# Minibinder design against ribosome-binding factor A

This site asks a binder to cover nonpolar side chains while accommodating the acidic and basic residues around them. It spans several helices and an exposed strand edge, so shape, charge and backbone hydrogen bonding all have to be reconciled. The target is ribosome-binding factor A from an unclassified Elusimicrobiota bacterium, and the binder has 93 residues. All structures and binding changes here are a computational model's predictions, not observations.

Target sequence: MQGYRRSVRVAELLQQEISKLMLEMQEKGGMGFITITGVKLSDDLQNARVFYSVIGSDDEIAQSHKILKESLSEIRHMVAIRLNLRRTPVINFEYDETPEKASRVFEILEKIKIEEPPAEETAPKEDAPEKK

Starting binder: SLLERENARILRREIERAKGNKLEVTLGELFDPESDVHLYIVELEVNGRVIKEAINAARPDEESRRRALAAMEGQYDEWRDDIAEAAAILAAQ

The predicted pose of the binder on its target:
């Protein structure tokens, strides 16, 4: 339970705190309405890909992209403070362009296979089982 | 999962079952007293594990909560339709 799931737990915390930061930033004006739709954290915990969607006018959407890009270091700093992280991942925002339904459904089906018990974990099979 | 917390309120839930798999999409609300915000959360679960999660935050006032909830209802509807299609594909195998 420990170790290999730490990136998942940290990603969940990042998503919560970044969502709250988005609310604070939106209150300053000029941005559209931002939803954080996912955070993917690298296994070494050094890089975070933050996915977001925006509801608003074309101008608000464009301004939202710009403000997020310009605010990366500030956002990383606030995340570090709020989560009390010794080392904070580098944060990059990626606009969540809605994939086609077929792609979204395929991803769900792929996750079914990945979420099965790890009898097929990538660990080497040192004892090649024969007939038992 | 954030929606397993005691103070989470479940607003909508859809479950699809096929070929021994359980697919679930849940929309919920969680009040965070430390930040004085409401979190609106949509989770997509496969066999009890959250694989996708979307979060929006709102101030406690009704207008802020209504806007965030409306956005997240849209996300819920999309993922609900996705699990229905995934379940149909699984059932046809």
């Amino acid at each position: 339970m420990q170790g290999y799931r730490r990136s998942v737990r940290v990603a969940e915390l990042l998503q919560q705190e970044i969502s709250k930061l988005m609310l604070e930033m939106q209150e300053k004006g000029g941005m559209g309405f931002i939803t954080i739709t996912g955070v993917k954290l690298s296994d070494d915990l050094q890089n975070a890909r933050v996915f977001y969607s925006v509801i608003g006018s074309d101008d608000e959407i464009a301004q939202s992209h710009k403000i997020l890009k310009e605010s990366l270091s500030e956002i990383r700093h606030m995340v570090a403070i709020r989560l009390n992280l010794r080392r904070t991942p580098v944060i990059n925002f990626e606009y969540d362009e809605t994939p086609e339904k077929a792609s979204r459904v395929f991803e769900i089906l792929e996750k079914i296979k990945i979420e099965e018990p790890p009898a097929e974990e990538t660990a080497p099979k040192e004892d090649a089982p024969e007939k038992k | 999962s954030l929606l397993e917390r005691e103070n989470a309120r479940i607003l909508r839930r859809e479950i699809e079952r096929a070929k021994g798999n359980k697919l679930e999409v849940t929309l919920g609300e969680l009040f965070d007293p430390e930040s004085d915000v409401h979190l609106y959360i949509v989770e997509l679960e496969v066999n009890g594990r959250v694989i996708k999660e979307a979060i929006n935050a709102a101030r406690p006032d009704e207008e802020s909560r209504r806007r965030a909830l409306a956005a997240m209802e849209g996300q819920y509807d999309e993922w609900r339709d996705d699990i229905a299609e995934a379940a149909a594909i699984l059932a046809a195998q």

Each candidate is made from, and compared with, the best design so far, called the incumbent. Residues belong to the binder unless marked as the target's.

Candidate 1. V46G/I55W. V46, in strand 3, rests on target I112. I55, in strand 4, lies against target Q15, Q16 and S19 and makes a backbone hydrogen bond with target I36. Our model suggests that the pair hinders recognition of the target, so the incumbent stays. Glycine only grazes I112 of the target, and tryptophan keeps the backbone bond but loses target S19. Either lost nonpolar contact or an ill-fitting ring could be responsible.

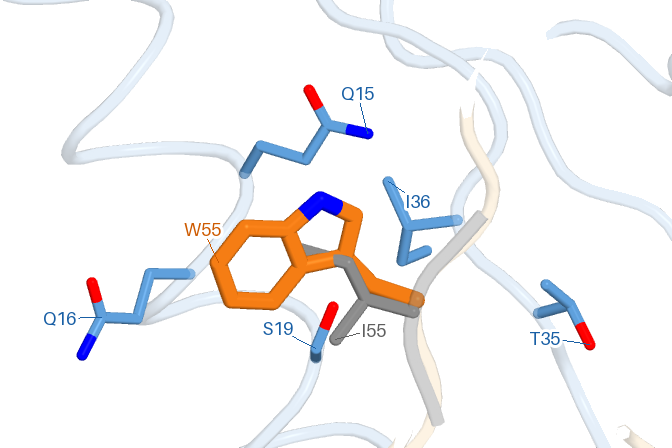
I55W beside target Q15, Q16, S19 and I36, with the old side chain gray, the new one orange and target residues blue. These views use one predicted model apiece and draw its polar contacts as dashes; a bond that most other predictions lack is treated as absent in the text.

Candidate 2. E16L/E53R. E16, in strand 1, has no lasting target contact, while E53, in strand 4, has a backbone hydrogen bond with target Q15. If you make these edits, predicted binding goes up sharply, and this becomes the incumbent. L16 remains off the interface. R53 keeps the bond, lies along target E12 and Q15, and forms a salt bridge with that glutamate, as R5 now does too. Replacing an acid with a base beside an acidic target residue probably explains the gain, though the edits are not tested separately.

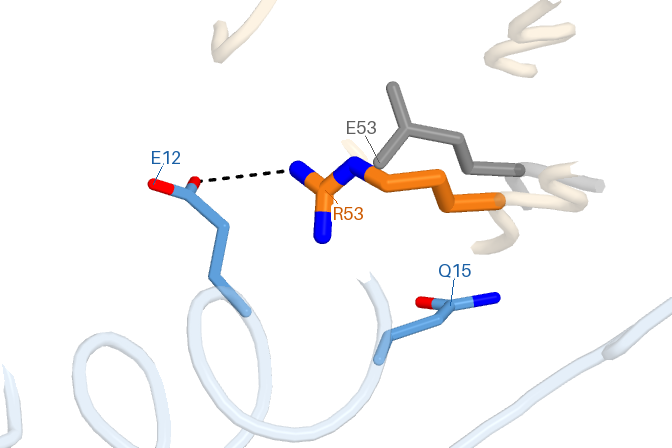
E53R beside target E12 and Q15.

Candidate 3. E78I/D82T. Both helix 2 acids form salt bridges with target R104, and D82 also touches target V105. The variant's predicted binding parallels that of the incumbent, which is retained. I78 leaves the interface, while T82 still touches both target residues without a charge pair. The bridges may be too exposed to matter much, or a new one between K52 and target E107 may compensate.

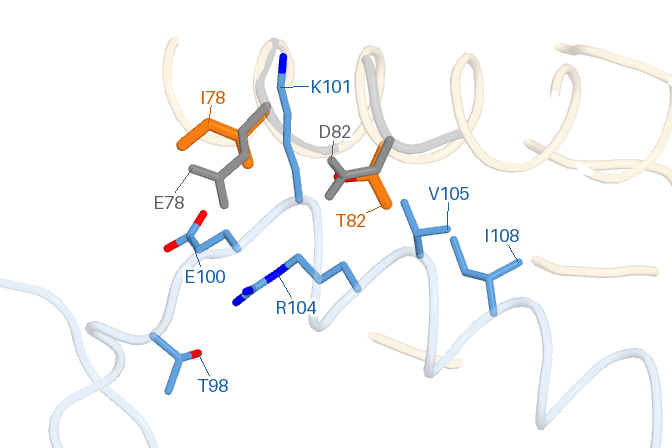
E78I/D82T near target K101, R104 and V105.

Candidate 4. L39V/R59P. L39, in strand 3, contacts target Q16 and K20. R59, in a loop, lies against target L23 and pairs with target E27. The predicted takeaway is that binding deteriorates, and both edits are dropped. The shorter valine no longer reaches target Q16, and proline keeps only target L23. Hydrogen bonds from S35 and N56 also disappear. Lost reach, lost charge and a stiffened loop are all plausible causes.

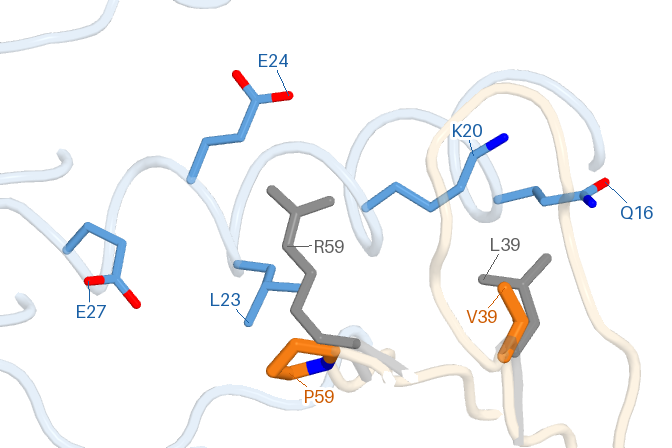
L39V/R59P with target Q16, K20, L23 and E27.

Candidate 5. K22H/I55Y. K22, in strand 2, makes no regular contact. I55 sits against target Q15, Q16 and S19, with backbone hydrogen bonds to target S19 and I36. In our computational screen, the pair is predicted to weaken binding, and it is discarded. H22 makes no contact either. Tyrosine loses target S19, as tryptophan did, which suggests that an aromatic ring fits here less well than isoleucine.

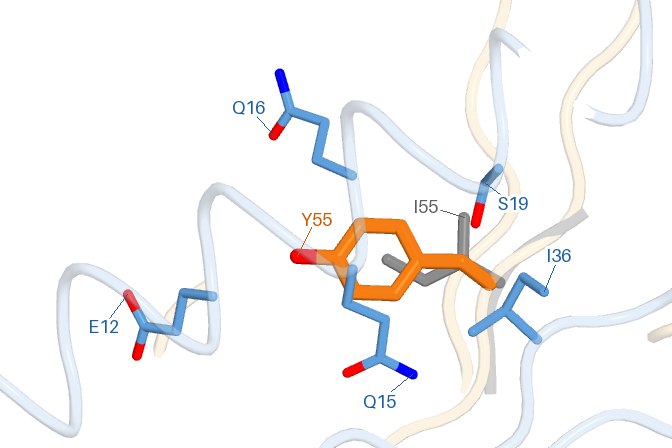
I55Y among target Q15, Q16, S19 and I36.

Candidate 6. R5K/D82Q. R5, in helix 1, pairs with target E12 but lies near the like charge of target R9. D82 pairs with target R104 and touches target V105. Our model suggests that these edits have little effect on recognition, so the incumbent stands. Lysine preserves the bridge to target E12, and glutamine touches target R104 without one. Either base seems to serve at position 5, and charge again looks optional at 82.

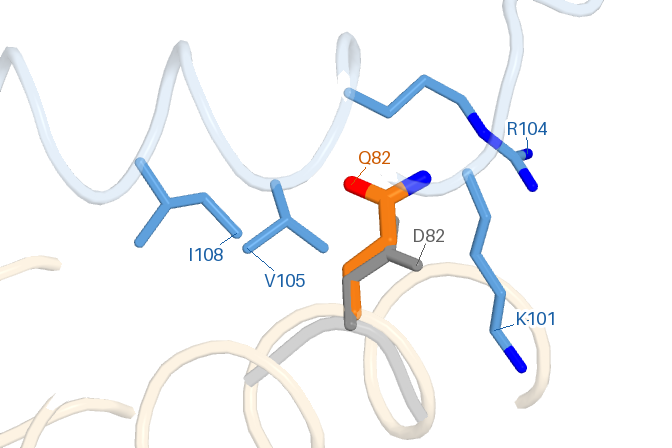
D82Q near target R104 and V105.

Candidate 7. A57V/R67E. A57, in strand 4, contacts target K20 and L23, and R67, in helix 2, leans on target F33. With these edits, predicted binding stays put, as does the incumbent. Valine adds contact with target S19, though the I55 hydrogen bond to that serine is lost, and E67 only brushes the target's phenylalanine. Small gains and losses may cancel.

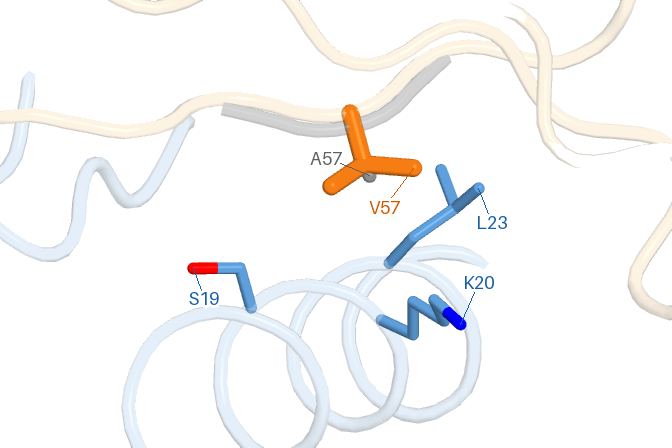
A57V against target S19, K20 and L23.

Candidate 8. A68Q/D82E. In helix 2, A68 skims target F33 and D82 bridges to target R104. The variant's computed binding is on a par with the incumbent's, and it is not adopted. Q68 hydrogen-bonds to target Q26 and E82 keeps the bridge, but N56 and A71 lose contact with target F33. The new polar bond may merely offset that loss.

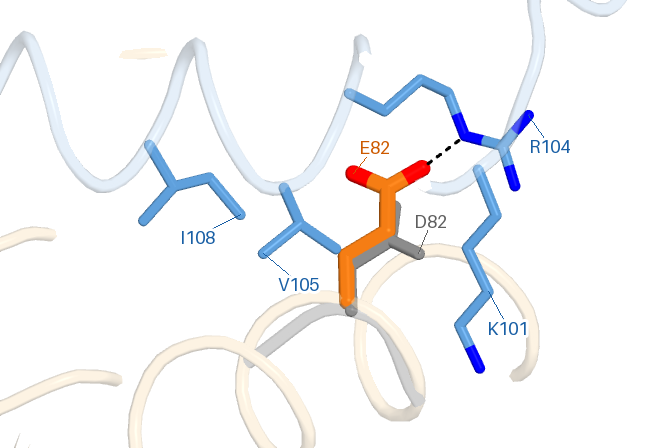
D82E near target R104 and V105.

Candidate 9. N47R/E85K. N47, in a loop, lightly contacts target E115 and P118. E85, in helix 2, touches target K101 and V105 and forms a salt bridge with the lysine. The takeaway from the model is that binding holds steady, so neither edit is kept. R47 bonds to the backbone of target E115 and lies along target E116 and P117, while K85 retains only target V105. Contacts with the target's probably flexible tail may be worth little, or may balance the lost bridge.

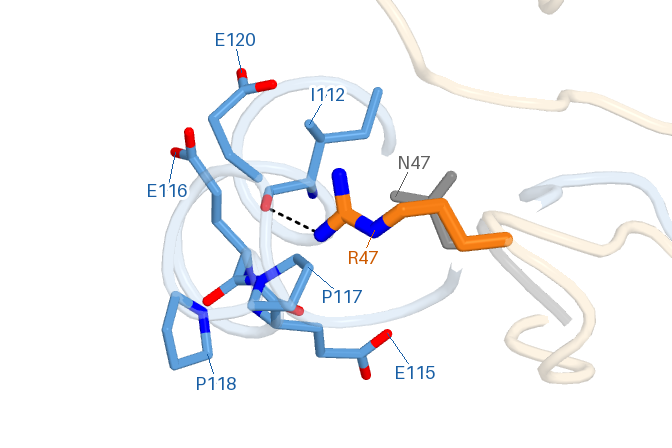
N47R alongside target E115, E116 and P117.

Candidate 10. R67M/E78N. R67 rests against target F33, and E78 pairs with target R104. The screen predicts essentially unchanged binding, and the incumbent remains. Methionine maintains the contact with the ring, while N78 loses touch with the target. As in candidate 3, K52 picks up target E107, so the acid at 78 appears replaceable.

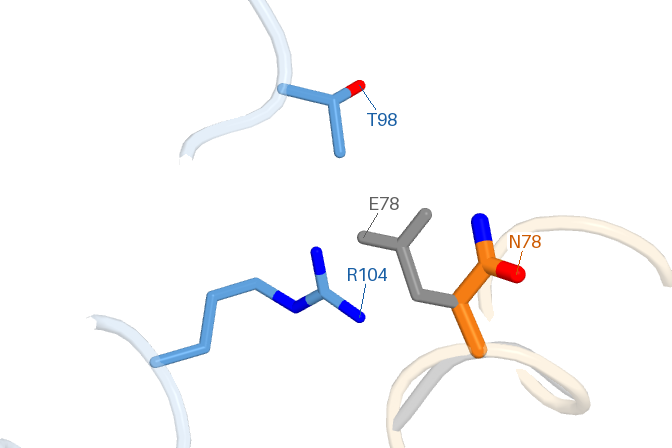
E78N near target T98 and R104.

Candidate 11. R17L/R53N. R17, in strand 1, has only a glancing contact with target E120. R53 lies along target E12 and Q15 and bridges to the glutamate. Our model suggests that the pair severely hinders recognition, and it is set aside. L17 makes no stable contact. N53 hydrogen-bonds to target Q15, but both R53's and R5's bridges to target E12 are gone. This supports the inference from candidate 2 that position 53 needs a long, positive side chain.

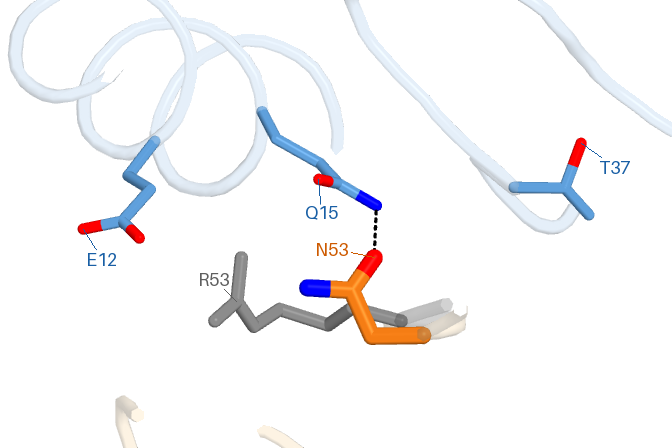
R53N with target E12, Q15 and T37.

Candidate 12. R17N/E85L. R17 grazes target E120, and E85 contacts target K101 and V105, pairing with the former. Make these edits and expected binding stays about level, leaving the incumbent in place. N17 is out of contact, while leucine covers both of its target neighbours without a salt bridge. Nonpolar contact seems sufficient at 85. Tolerating the loss of R17 also points to R53N as the likelier cause in candidate 11.

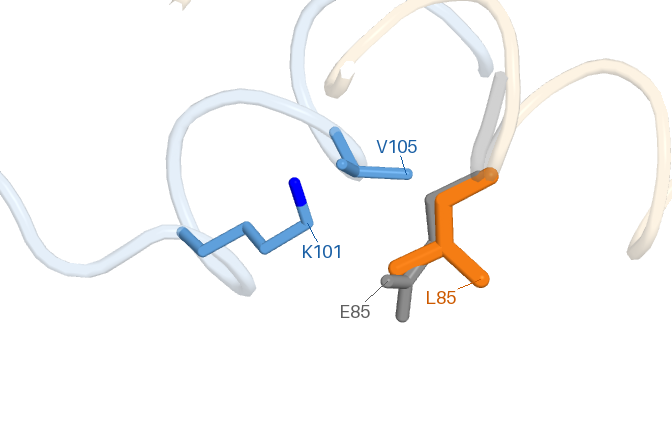
E85L against target K101 and V105.

Candidate 13. F31P/D32Q. In strand 2, F31 has no persistent target contact and D32 forms a salt bridge with target K20. The variant's predicted binding outperforms the incumbent's, and both edits are carried forward. P31 stays off the interface, and Q32 hydrogen-bonds to the same lysine, while N56 loses its bond to target I34 and A57 its contact with target K20. The contacts do not explain the gain. Proline might steady the local backbone, but neither edit is isolated.

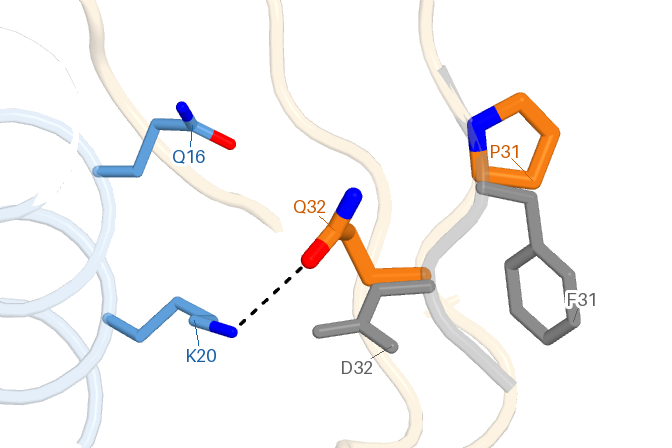
F31P/D32Q near target Q16 and K20.

Candidate 14. K52L/R59P. K52, in strand 4, brushes target R104 and E107, while R59 touches target L23 and bridges to target E27. The modelled takeaway is that binding deteriorates badly, so the incumbent holds. Leucine just skims target R104, and proline again keeps only target L23. The binder shifts, and R5, S35 and V37 lose contacts with target E12 or K20. Proline at 59 is common to this setback and candidate 4, making it a suspect, though K52L may add to the damage.

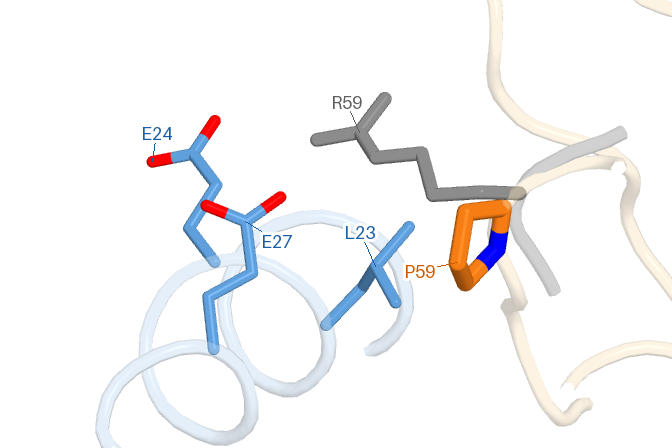
R59P beside target L23, E24 and E27.

Candidate 15. Q75E/I83T. Both sit in helix 2, with Q75 marginally touching target T37 and I83 marginally touching target I108. In the screen, the pair is predicted to weaken binding greatly, and it is rejected. The model cannot place the binder reliably, so no new contacts can be read. Such light original contacts do not account for this, although added charge and polarity might disturb how the helix sits in the binder's own fold.

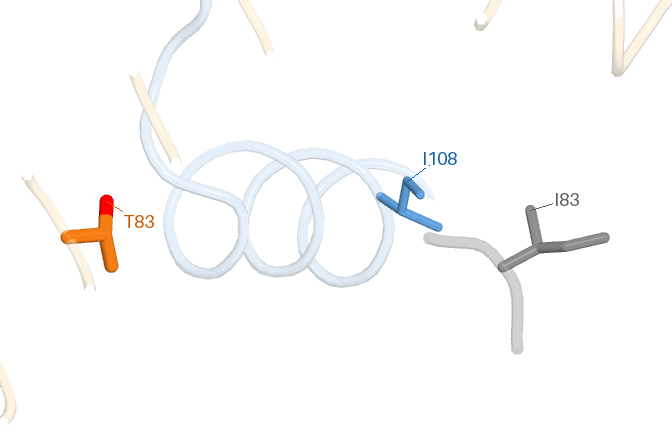
I83T near target I108, with the variant laid onto the earlier design's pose.

Candidate 16. R53H/A57Y. R53 bridges to target E12 and bonds to target Q15, and A57 touches target L23. Our model suggests that these edits strongly hinder recognition, and neither is kept. No trustworthy binding arrangement emerges. Histidine is shorter than arginine and mostly neutral, so it probably cannot sustain the bridge. Tyrosine may also crowd a spot that accepts alanine or valine.

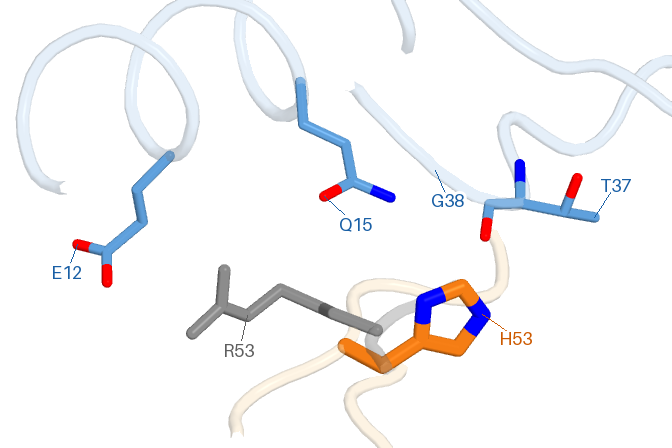
R53H near target E12 and Q15, with the variant overlaid on the earlier design's pose.

Candidate 17. N21H/W79Y. N21, in strand 2, contacts target I112, and W79, in helix 2, grazes target T37. If you make these edits, computed binding hardly moves, and the incumbent is unchanged. Both new residues reproduce the old contacts, and K52 pairs with target E107. These positions seem to tolerate broadly similar side chains.

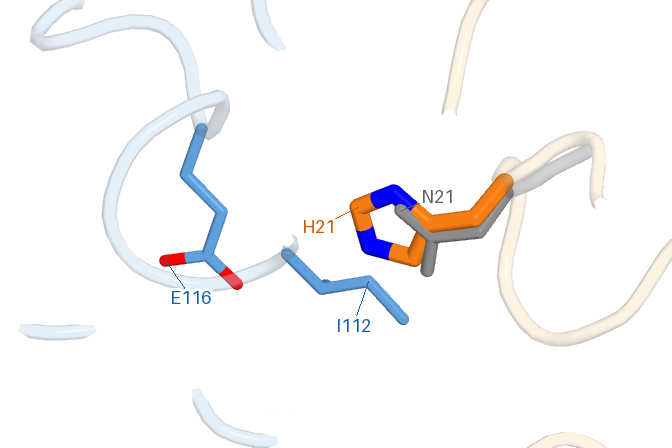
N21H near target I112 and E116.

Candidate 18. A58I/E85W. A58, in strand 4, only skims target L23, while E85 touches target V105 and pairs with target K101. The variant's predicted binding falls far below the incumbent's, so it goes no further. Its position on the target is too uncertain to describe. Since lysine and leucine are tolerated at 85, the lost bridge is an unlikely cause, and added bulk at either position is more plausible.

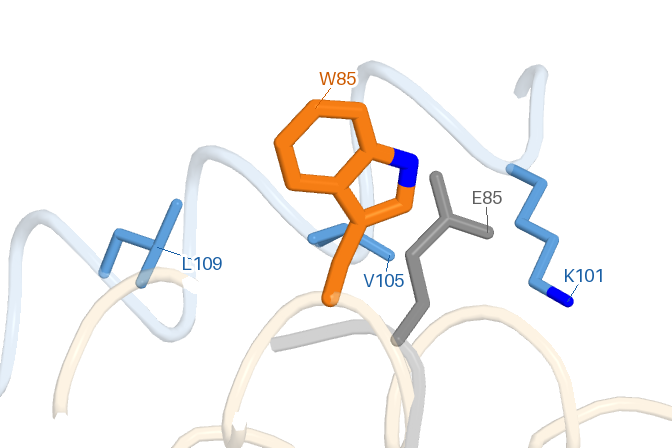
E85W near target K101, V105 and L109, with the variant superposed on the earlier design's pose.

Candidate 19. R5A/L39A. R5 pairs with target E12, and L39 lies against target Q16 and K20. Here the predicted takeaway is that binding deteriorates steeply, and the incumbent survives. The model finds no dependable placement. Alanine can supply neither the charge that lysine preserved at 5 nor leucine's reach at 39, so both edits may undermine the grip on the same target helix.

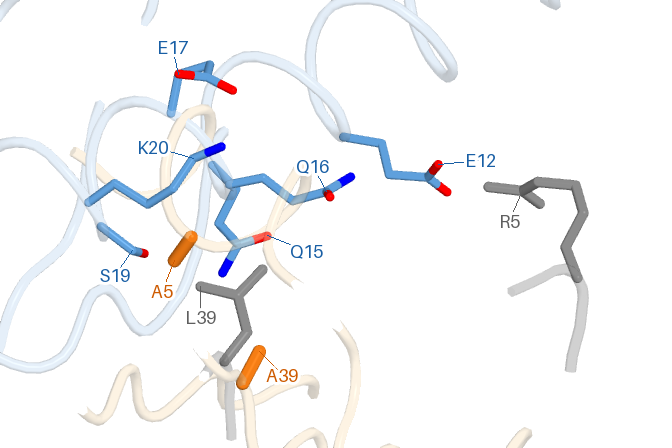
R5A/L39A near target E12, Q16 and K20, with the variant laid onto the earlier design's pose.

The best design overall is candidate 13, which carries E16L/F31P/D32Q/E53R. It is predicted to bind far better than the start, with a confidently modelled interface.

Final binder: SLLERENARILRREILRAKGNKLEVTLGELPQPESDVHLYIVELEVNGRVIKRAINAARPDEESRRRALAAMEGQYDEWRDDIAEAAAILAAQ

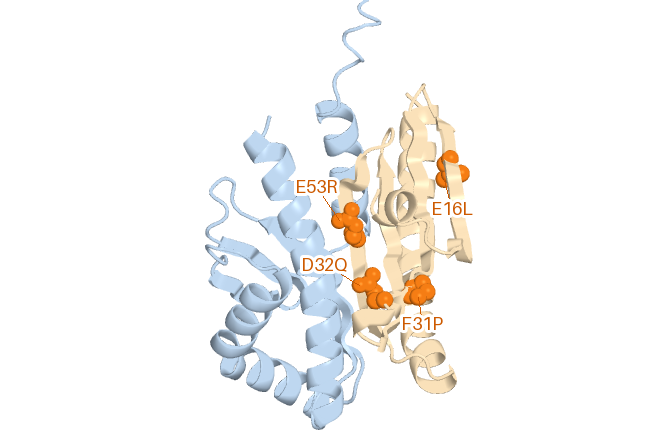
The whole final complex, with the target pale blue, the binder pale orange and side chains that differ from the start as orange spheres.

The predictions favor positive charge facing target E12, supplied by arginine at 53 and arginine or lysine at 5. Along the same target helix they favor isoleucine at 55, whose backbone also pairs with target I36, leucine at 39, a small side chain at 57 and arginine at 59 beside target E27. A neutral hydrogen-bonding partner at 32 suits target K20, at least alongside P31.

In the model, L23, L44, V46, I51, A86, I89 and L90 provide nonpolar cover for target I108, L109 and I112, though few of these are probed. The acids at 78, 82 and 85 are replaceable, with no predicted gain from the alternatives tried.

The predictions argue most consistently against shorter, uncharged residues at 53, aromatics at 55, proline at 59 and trimming L39. Glycine at 46, alanine at 5, tyrosine at 57, K52L, A58I/E85W and Q75E/I83T also warrant caution. Because every edit comes with a partner, each of these single-position preferences remains an inference.